The target is a VapC family toxin from a type II toxin-antitoxin system of Sphingobacteriaceae. The site spans helices and loops, mixing charged side chains with hydrophobic ones.

Target sequence: MKILLDAHTLIWFTEGDAKLSFNAKTEIAKDENQRFISIASLWEIVIKTSIGKLELNQSIIDVKTVLDVNNISLLGINFNHLSILLNLPQHHKDPFDRLIISQAISENLTIISSDQHFSAYPVPVIW

Starting antibody Fv: VH: EVQLVQSGAEVKKPGESLKISCKGSGYTFTNSRIGWVRQMPGKGLEWMGYIFPGKLKTRYSEKFKVQVTISADKSISTAYLQWSSLKASDTAMYYCARSDTQSRDISVYDVWGQGTLVTVSS VL: DIVMTQTPLSLSVTPGQPASISCRSSQSLTHLDGFILLHWYLQKPGQSPQLLIYEGSNRFSGVPDRFSGSGSGTDFTLKISRVEAEDVGVYYCMQKNADSVTFGQGTKVEIK

Folding the sequences together gives this model.
């Protein structure tokens, strides 16, 4: 199964935070799953850290090492993702969420997230 | 549930040292900040500073940075506010408050301790 | 240093009537990314402060919908559509960024 972590799922997984559900932790740890994180989610983390909404024990600069150690592939943004985003229904306003939803639709990914807003879109969500 | 429990009221004399505590439970202590807030009798709220226990990183309000020390012990999920030499003007209620620095939504002080009343008189 | 100024400092309100509290900051609290760094707290008599509104307009869990927050930039407002006896206390605006926290002076709300 190809899974896409949102920003907070990645944070909770790597920081050992109890907000990560048991089911999410189990799916991320399965060897047969392919794990992805969007570059947009990393950008979200940088912005929120800069304004004091996030503070992490691990540096975002070390993100490559964190991804490599956990076998998480970085997903870039391409024009097909943006084309889907252009026509995405406006069920909520978070620009980071809307972009990763568009990527999940384009790449046939399952989203791992506790955010209830994702259930309004035609994407599989696990939590 | 997330809770902050503070140490009990203190009655001290000027010149004495004091260390008050704030114990957190129900959350990952190292993934949150603990702030300290002073309220002098009949006055408003004054932010004193915070600690991020994960890195033991502190920030202080300019007003308080030479007056108090903020610290934490990760092994017992406890933050501290400490004076080396109390003054009568330190008589106040002291609150600790937690901000979850890894929350999806709420990243401000959403859980507060009950307060510790410190009375400094001769 | 960010200065937070509340007006009025005291309100006497007839039960069921609206109330409005203004908070002005010395610097913009609307970040370039659209995040609003202004929050509202209530301290009821004899109690610890409690979060009411975060990030300009979001009600904290359990806060009645008669409370609303609005504003951007340097000018923010907390409104209570119909003041009830349980709303008595001191209301504070608060800014929080990566480095610091600043409270306004407080607005005491009383029932007359």

Numbering runs sequentially along each chain, and antibody residues are marked heavy or light. Every gain, loss or tie described here, like every structure, is computed rather than measured. Each design is built on and compared with the template, the best sequence so far.

## Design 1

What does heavy p.Thr101Lys + p.Arg104Tyr do to the starting antibody?

Prediction: The design ranks far lower. In the template, heavy Thr101 hydrogen-bonds to the backbone of target Glu55, while heavy Arg104 forms a salt bridge with target Asp6 and hydrogen-bonds to target Ser113 and Ser114. Disrupting these probably matters, but the variant cannot be placed reliably, so its contacts are unknown.

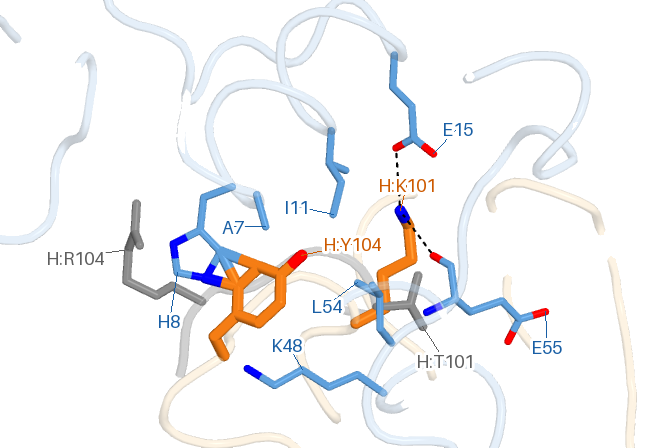
Heavy p.Thr101Lys + p.Arg104Tyr, with old side chains gray, new ones orange, and target residues including His8 and Glu55 blue. Only one of the repeated predictions is pictured each time, with dashes for its possible hydrogen bonds; some don't hold up in repeat predictions, and the text doesn't count them.

## Design 2

How does heavy p.Gln102Leu + light p.Asp33Phe fare?

Prediction: Predicted affinity rises, and both substitutions enter the template. Heavy Leu102 gives up glutamine's side-chain hydrogen bonds but still lies against target Ile11, Glu15 and Leu56. Light Phe33 extends aspartate's contact with target Ile47 to Trp43, Pro95 and Phe96. Covering this hydrophobic patch may outweigh the lost bonds, though neither substitution is tested alone.

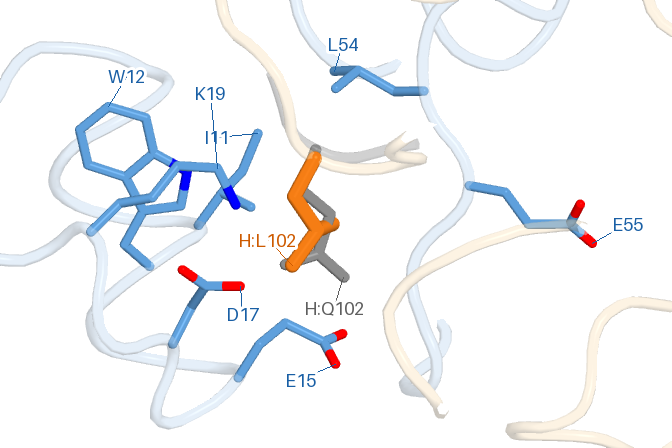
Heavy p.Gln102Leu among target Ile11, Trp12, Glu15 and Asp17.

## Design 3

What follows from heavy p.Tyr50Phe + light p.Phe35Asn?

Prediction: The ranking is essentially unchanged, and the template stays. Heavy Tyr50 only grazes target Glu55, leaving little to lose. Light Asn35 drops the ring's contacts with target Ile47 and Lys48, but keeps Ile51 and hydrogen-bonds to Lys53, plausibly an even trade.

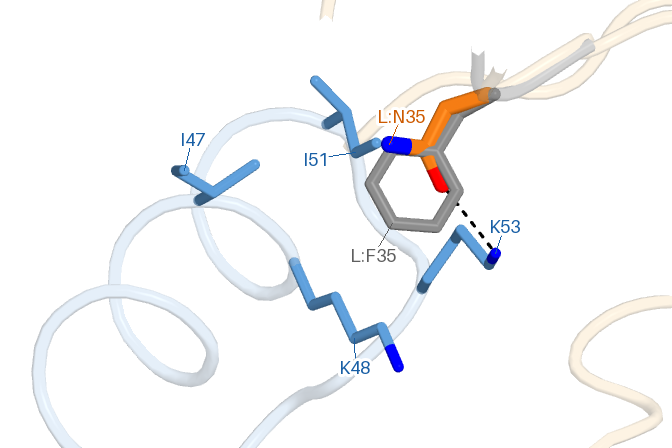
Light p.Phe35Asn beside target Ile47, Lys48, Ile51 and Lys53.

## Design 4

How does the interface respond to heavy p.Leu102Phe + p.Ser103Thr?

Prediction: The modelled interface deteriorates sharply. Heavy Phe102 retains most of leucine's contacts, but heavy Thr103 loses serine's backbone hydrogen bond to target His8 and meets target Lys19 instead. Heavy Arg104 also loses its bond to target Ser114. The added bulk may displace this stretch of CDR-H3.

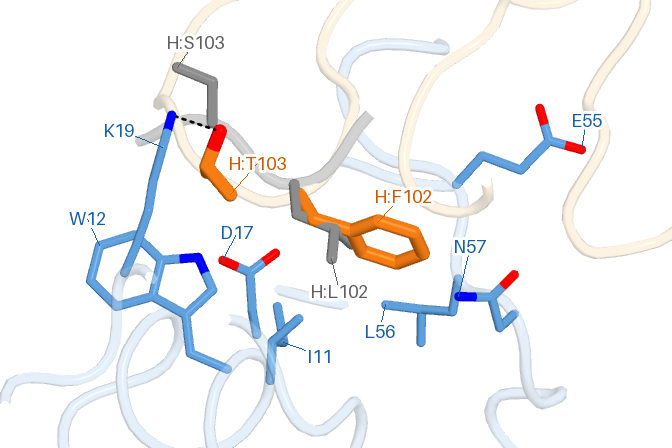
Heavy p.Leu102Phe + p.Ser103Thr near target Ile11, Trp12, Lys19 and Leu56.

## Design 5

Where does heavy p.Lys55Asn + p.Leu102His rank?

Prediction: It ranks lower. In CDR-H2, heavy Asn55 bonds to the backbone of target Asn57, whereas lysine reaches that of Leu56. Heavy His102 hydrogen-bonds to target Glu15 but lacks leucine's packing. Target Glu55 also loses its salt bridge to heavy Lys57 and backbone pairing with heavy Thr101, suggesting a wider loosening.

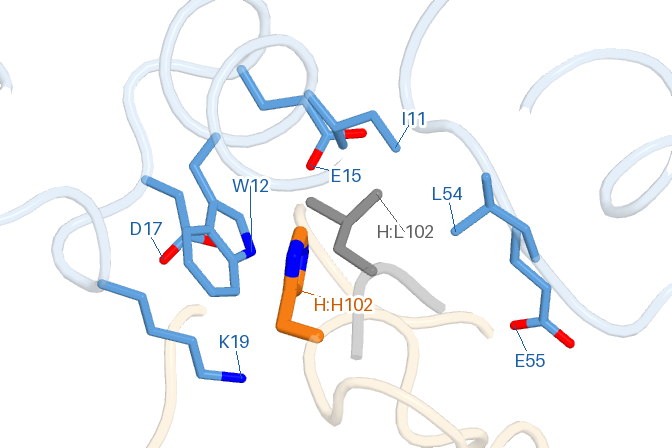
Heavy p.Leu102His with target Ile11, Trp12, Glu15 and Glu55.

## Design 6

What is the effect of heavy p.Phe52Tyr + light p.His31Tyr?

Prediction: The pair is predicted to destabilize the complex greatly. Heavy Phe52 rests across target Glu55, Leu56 and Asn57; tyrosine engages only Asn57, and heavy Lys55 and Lys57 lose their contacts with this loop. Accommodating the hydroxyl may cost more than light Tyr31 gains by packing against target Ile51.

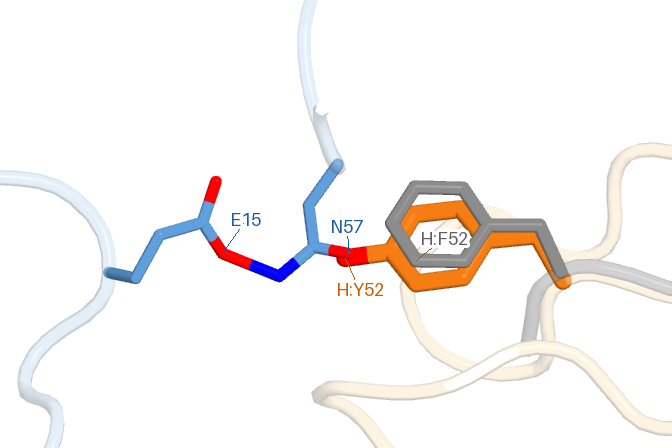
Heavy p.Phe52Tyr near target Glu15 and Asn57, with the old binder superimposed on the new pose.

## Design 7

What happens with heavy p.Leu102His + light p.Phe35Tyr?

Prediction: The combination is computed to be favorable and becomes the template. Here heavy His102 keeps leucine's packing against target Ile11 and Leu56 while hydrogen-bonding to Glu15 and the Glu55 backbone. Heavy Thr28 and Asn31 gain bonds to the target backbone. Light Tyr35 retains phenylalanine's contacts except target Ile47. Since histidine also appears in the lower-ranked Design 5, the outcome seems to depend on the accompanying substitution.

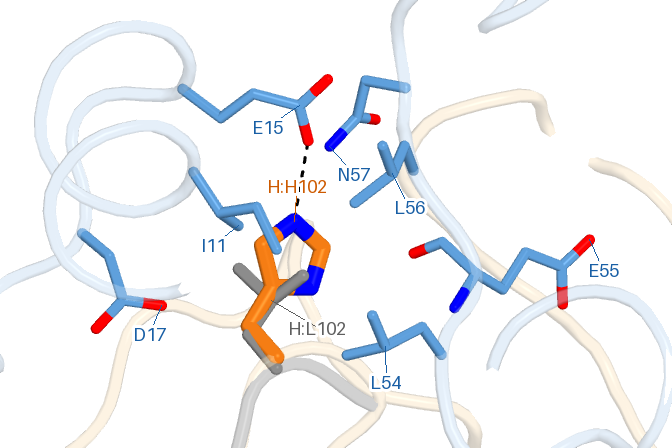
Heavy p.Leu102His among target Ile11, Glu15, Glu55 and Leu56.

## Design 8

Which way does heavy p.Asn31Arg + p.Arg104Leu move the design?

Prediction: Predicted affinity falls steeply. Heavy Arg31 forms salt bridges with target Glu15 and Asp17, giving up asparagine's bond to Asn57. Heavy Leu104 finds new packing, including target Ala7, Ile11 and Leu54, but cannot reproduce arginine's links to Asp6 and Ser114. Those polar contacts may be worth more than the added packing.

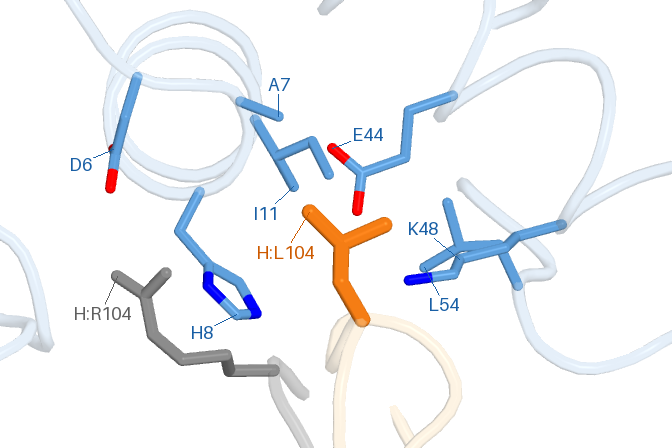
Heavy p.Arg104Leu beside target Asp6, His8, Ile11 and Leu54.

## Design 9

How does light p.Leu32Glu + p.Leu37Tyr compare with the template?

Prediction: It ranks higher, and both substitutions are carried forward. Light position 32 has no persistent target contact before or after, and light Tyr37, like leucine, only brushes target Ile51. Heavy His102 even loses its bond to the target Glu55 backbone. The contacts do not explain this gain.

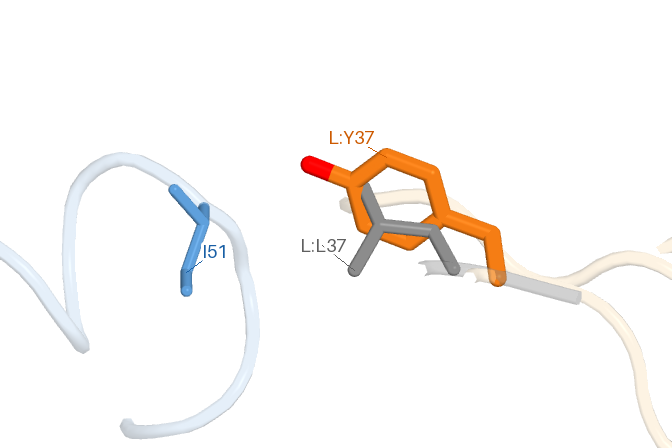
Light p.Leu37Tyr near target Ile51.

## Design 10

What comes of heavy p.Arg33Glu + light p.Tyr37Arg?

Prediction: The change is computed to be unfavorable. Reversing the charge at heavy position 33 removes its salt bridge with target Glu55, although heavy Lys55 picks one up. Light Arg37 gains bonds to the backbone of target Ile51 and Gly52 but brings positive charge close to target Lys53. Either electrostatic change could be responsible.

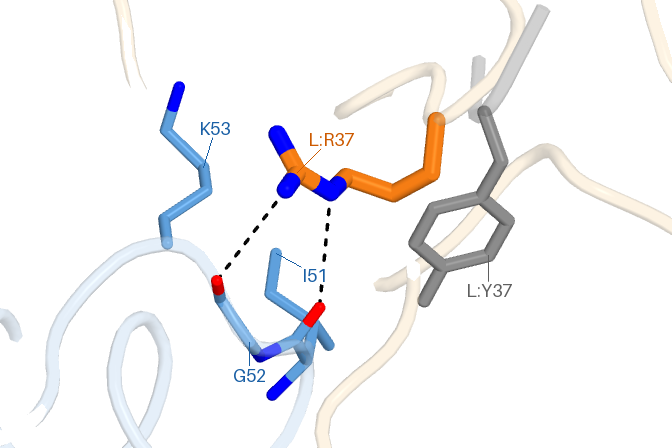
Light p.Tyr37Arg beside target Ile51, Gly52 and Lys53.

## Design 11

Does heavy p.Arg33Tyr + light p.Glu55Gln alter the ranking?

Prediction: The design ranks much lower. Heavy Tyr33 replaces arginine's salt bridge to target Glu55 with a hydrogen bond and packing. Light Gln55 scarcely reaches target Lys53, the glutamate's salt-bridge partner. Heavy Thr101 also loses its backbone pairing. Neutral side chains appear to be poor replacements opposite this charged loop.

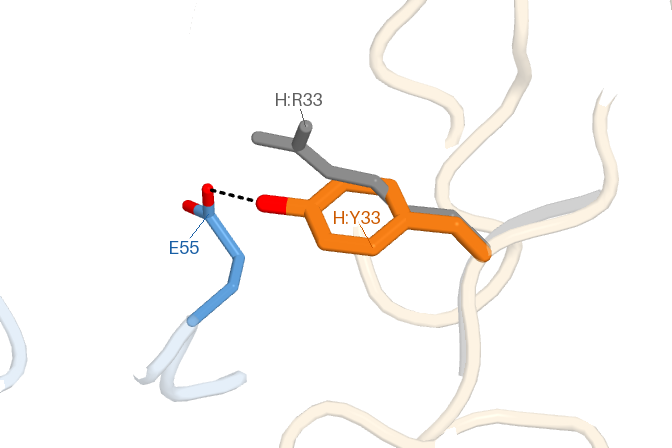
Heavy p.Arg33Tyr facing target Glu55.

## Design 12

What is expected of heavy p.Asp105Leu + light p.Tyr37Arg?

Prediction: Predicted affinity falls markedly. In the template, heavy Asp105 and light Tyr37 make only glancing contact with target Lys53 and Ile51, respectively. No dependable pose emerges for the variant, so contacts cannot explain the loss. Removing an acid and adding a base near target Lys53 might cause repulsion.

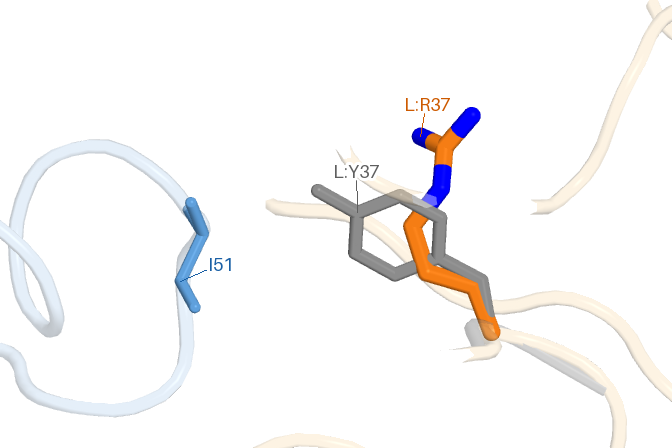
Light p.Tyr37Arg near target Ile51, with the variant superimposed on the template's pose.

## Design 13

How does heavy p.Ser107Gly + light p.Tyr35Trp affect the complex?

Prediction: Together they are predicted to destabilize it severely. Light Trp35 adds target Ile47 and Lys48 to tyrosine's contacts with Ile51 and Lys53, while heavy Gly107 largely loses serine's contact with target Lys53. These changes hardly explain so large a drop; glycine's flexibility or tryptophan's bulk may contribute.

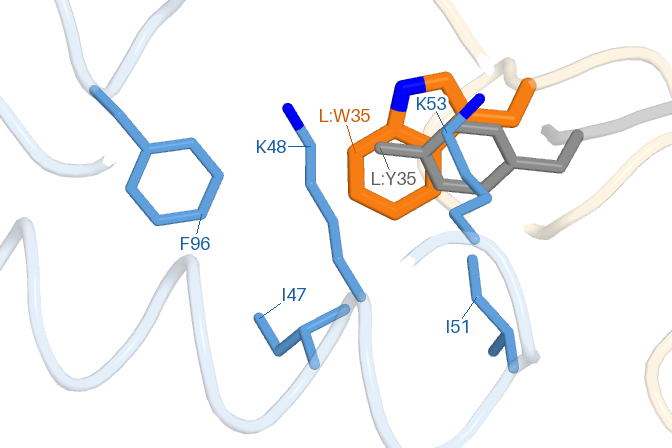
Light p.Tyr35Trp among target Ile47, Lys48, Ile51 and Lys53.

## Design 14

What results from heavy p.Arg104Thr + p.Ser107Tyr?

Prediction: The modelled interface deteriorates substantially. Heavy Tyr107 lies against target Lys53, as serine does. Heavy Thr104 hydrogen-bonds to target His8 but lacks arginine's contacts with Asp6, Ser114 and Asp115, and heavy Ser103 loses its own bond to target His8. Threonine probably lacks the necessary reach and charge.

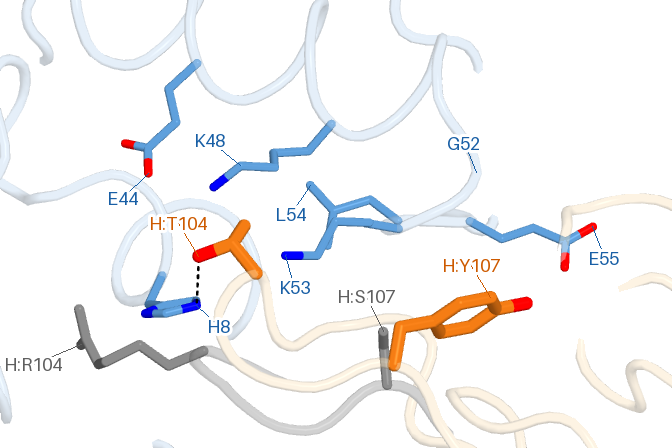
Heavy p.Arg104Thr + p.Ser107Tyr near target His8, Lys48, Lys53 and Leu54.

## The resulting antibody

Design 9 is the best overall, ranking far higher than the start, with a confidently predicted interface. It carries heavy p.Gln102His and light p.Leu32Glu + p.Asp33Phe + p.Phe35Tyr + p.Leu37Tyr.

Final sequences: VH: EVQLVQSGAEVKKPGESLKISCKGSGYTFTNSRIGWVRQMPGKGLEWMGYIFPGKLKTRYSEKFKVQVTISADKSISTAYLQWSSLKASDTAMYYCARSDTHSRDISVYDVWGQGTLVTVSS VL: DIVMTQTPLSLSVTPGQPASISCRSSQSLTHEFGYIYLHWYLQKPGQSPQLLIYEGSNRFSGVPDRFSGSGSGTDFTLKISRVEAEDVGVYYCMQKNADSVTFGQGTKVEIK

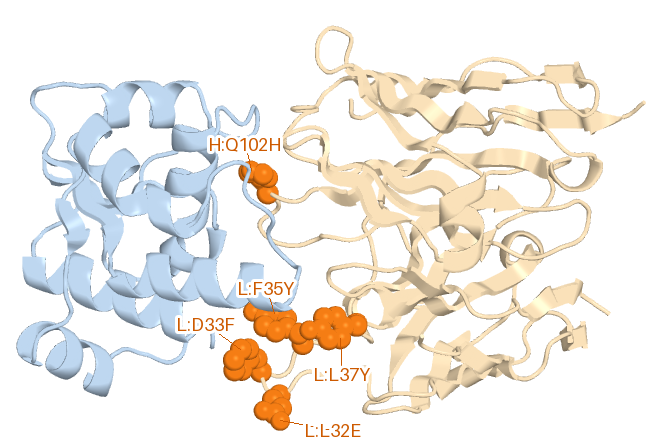
The final complex, with the target pale blue, the antibody pale orange and side chains differing from the start as orange spheres.

## What the predictions favor

Because the substitutions come in pairs, preferences at single positions are inferences. In CDR-H3, the predictions favor a long, positive side chain at heavy 104, where arginine reaches target Asp6 and Ser114; every design replacing it ranks far lower. Heavy 102 suits a medium-sized residue that packs against target Ile11 and Leu56, with histidine also bonding to Glu15. Small polar residues are best retained at heavy 101, 103 and 107.

Around the target's Lys53 to Asn57 loop, the predictions favor complementary charges: heavy Arg33 and Lys57 for target Glu55, and light Glu55 for target Lys53, with heavy Phe52 packed alongside. Aromatic rings at light 33 and 35 cover target Ile47 and Ile51, although asparagine appears tolerated at light 35.

The predictions argue against removing those salt bridges, placing positive charge near target Lys53, or adding bulk that disturbs CDR-H3's backbone hydrogen bonds, even when new contacts appear elsewhere.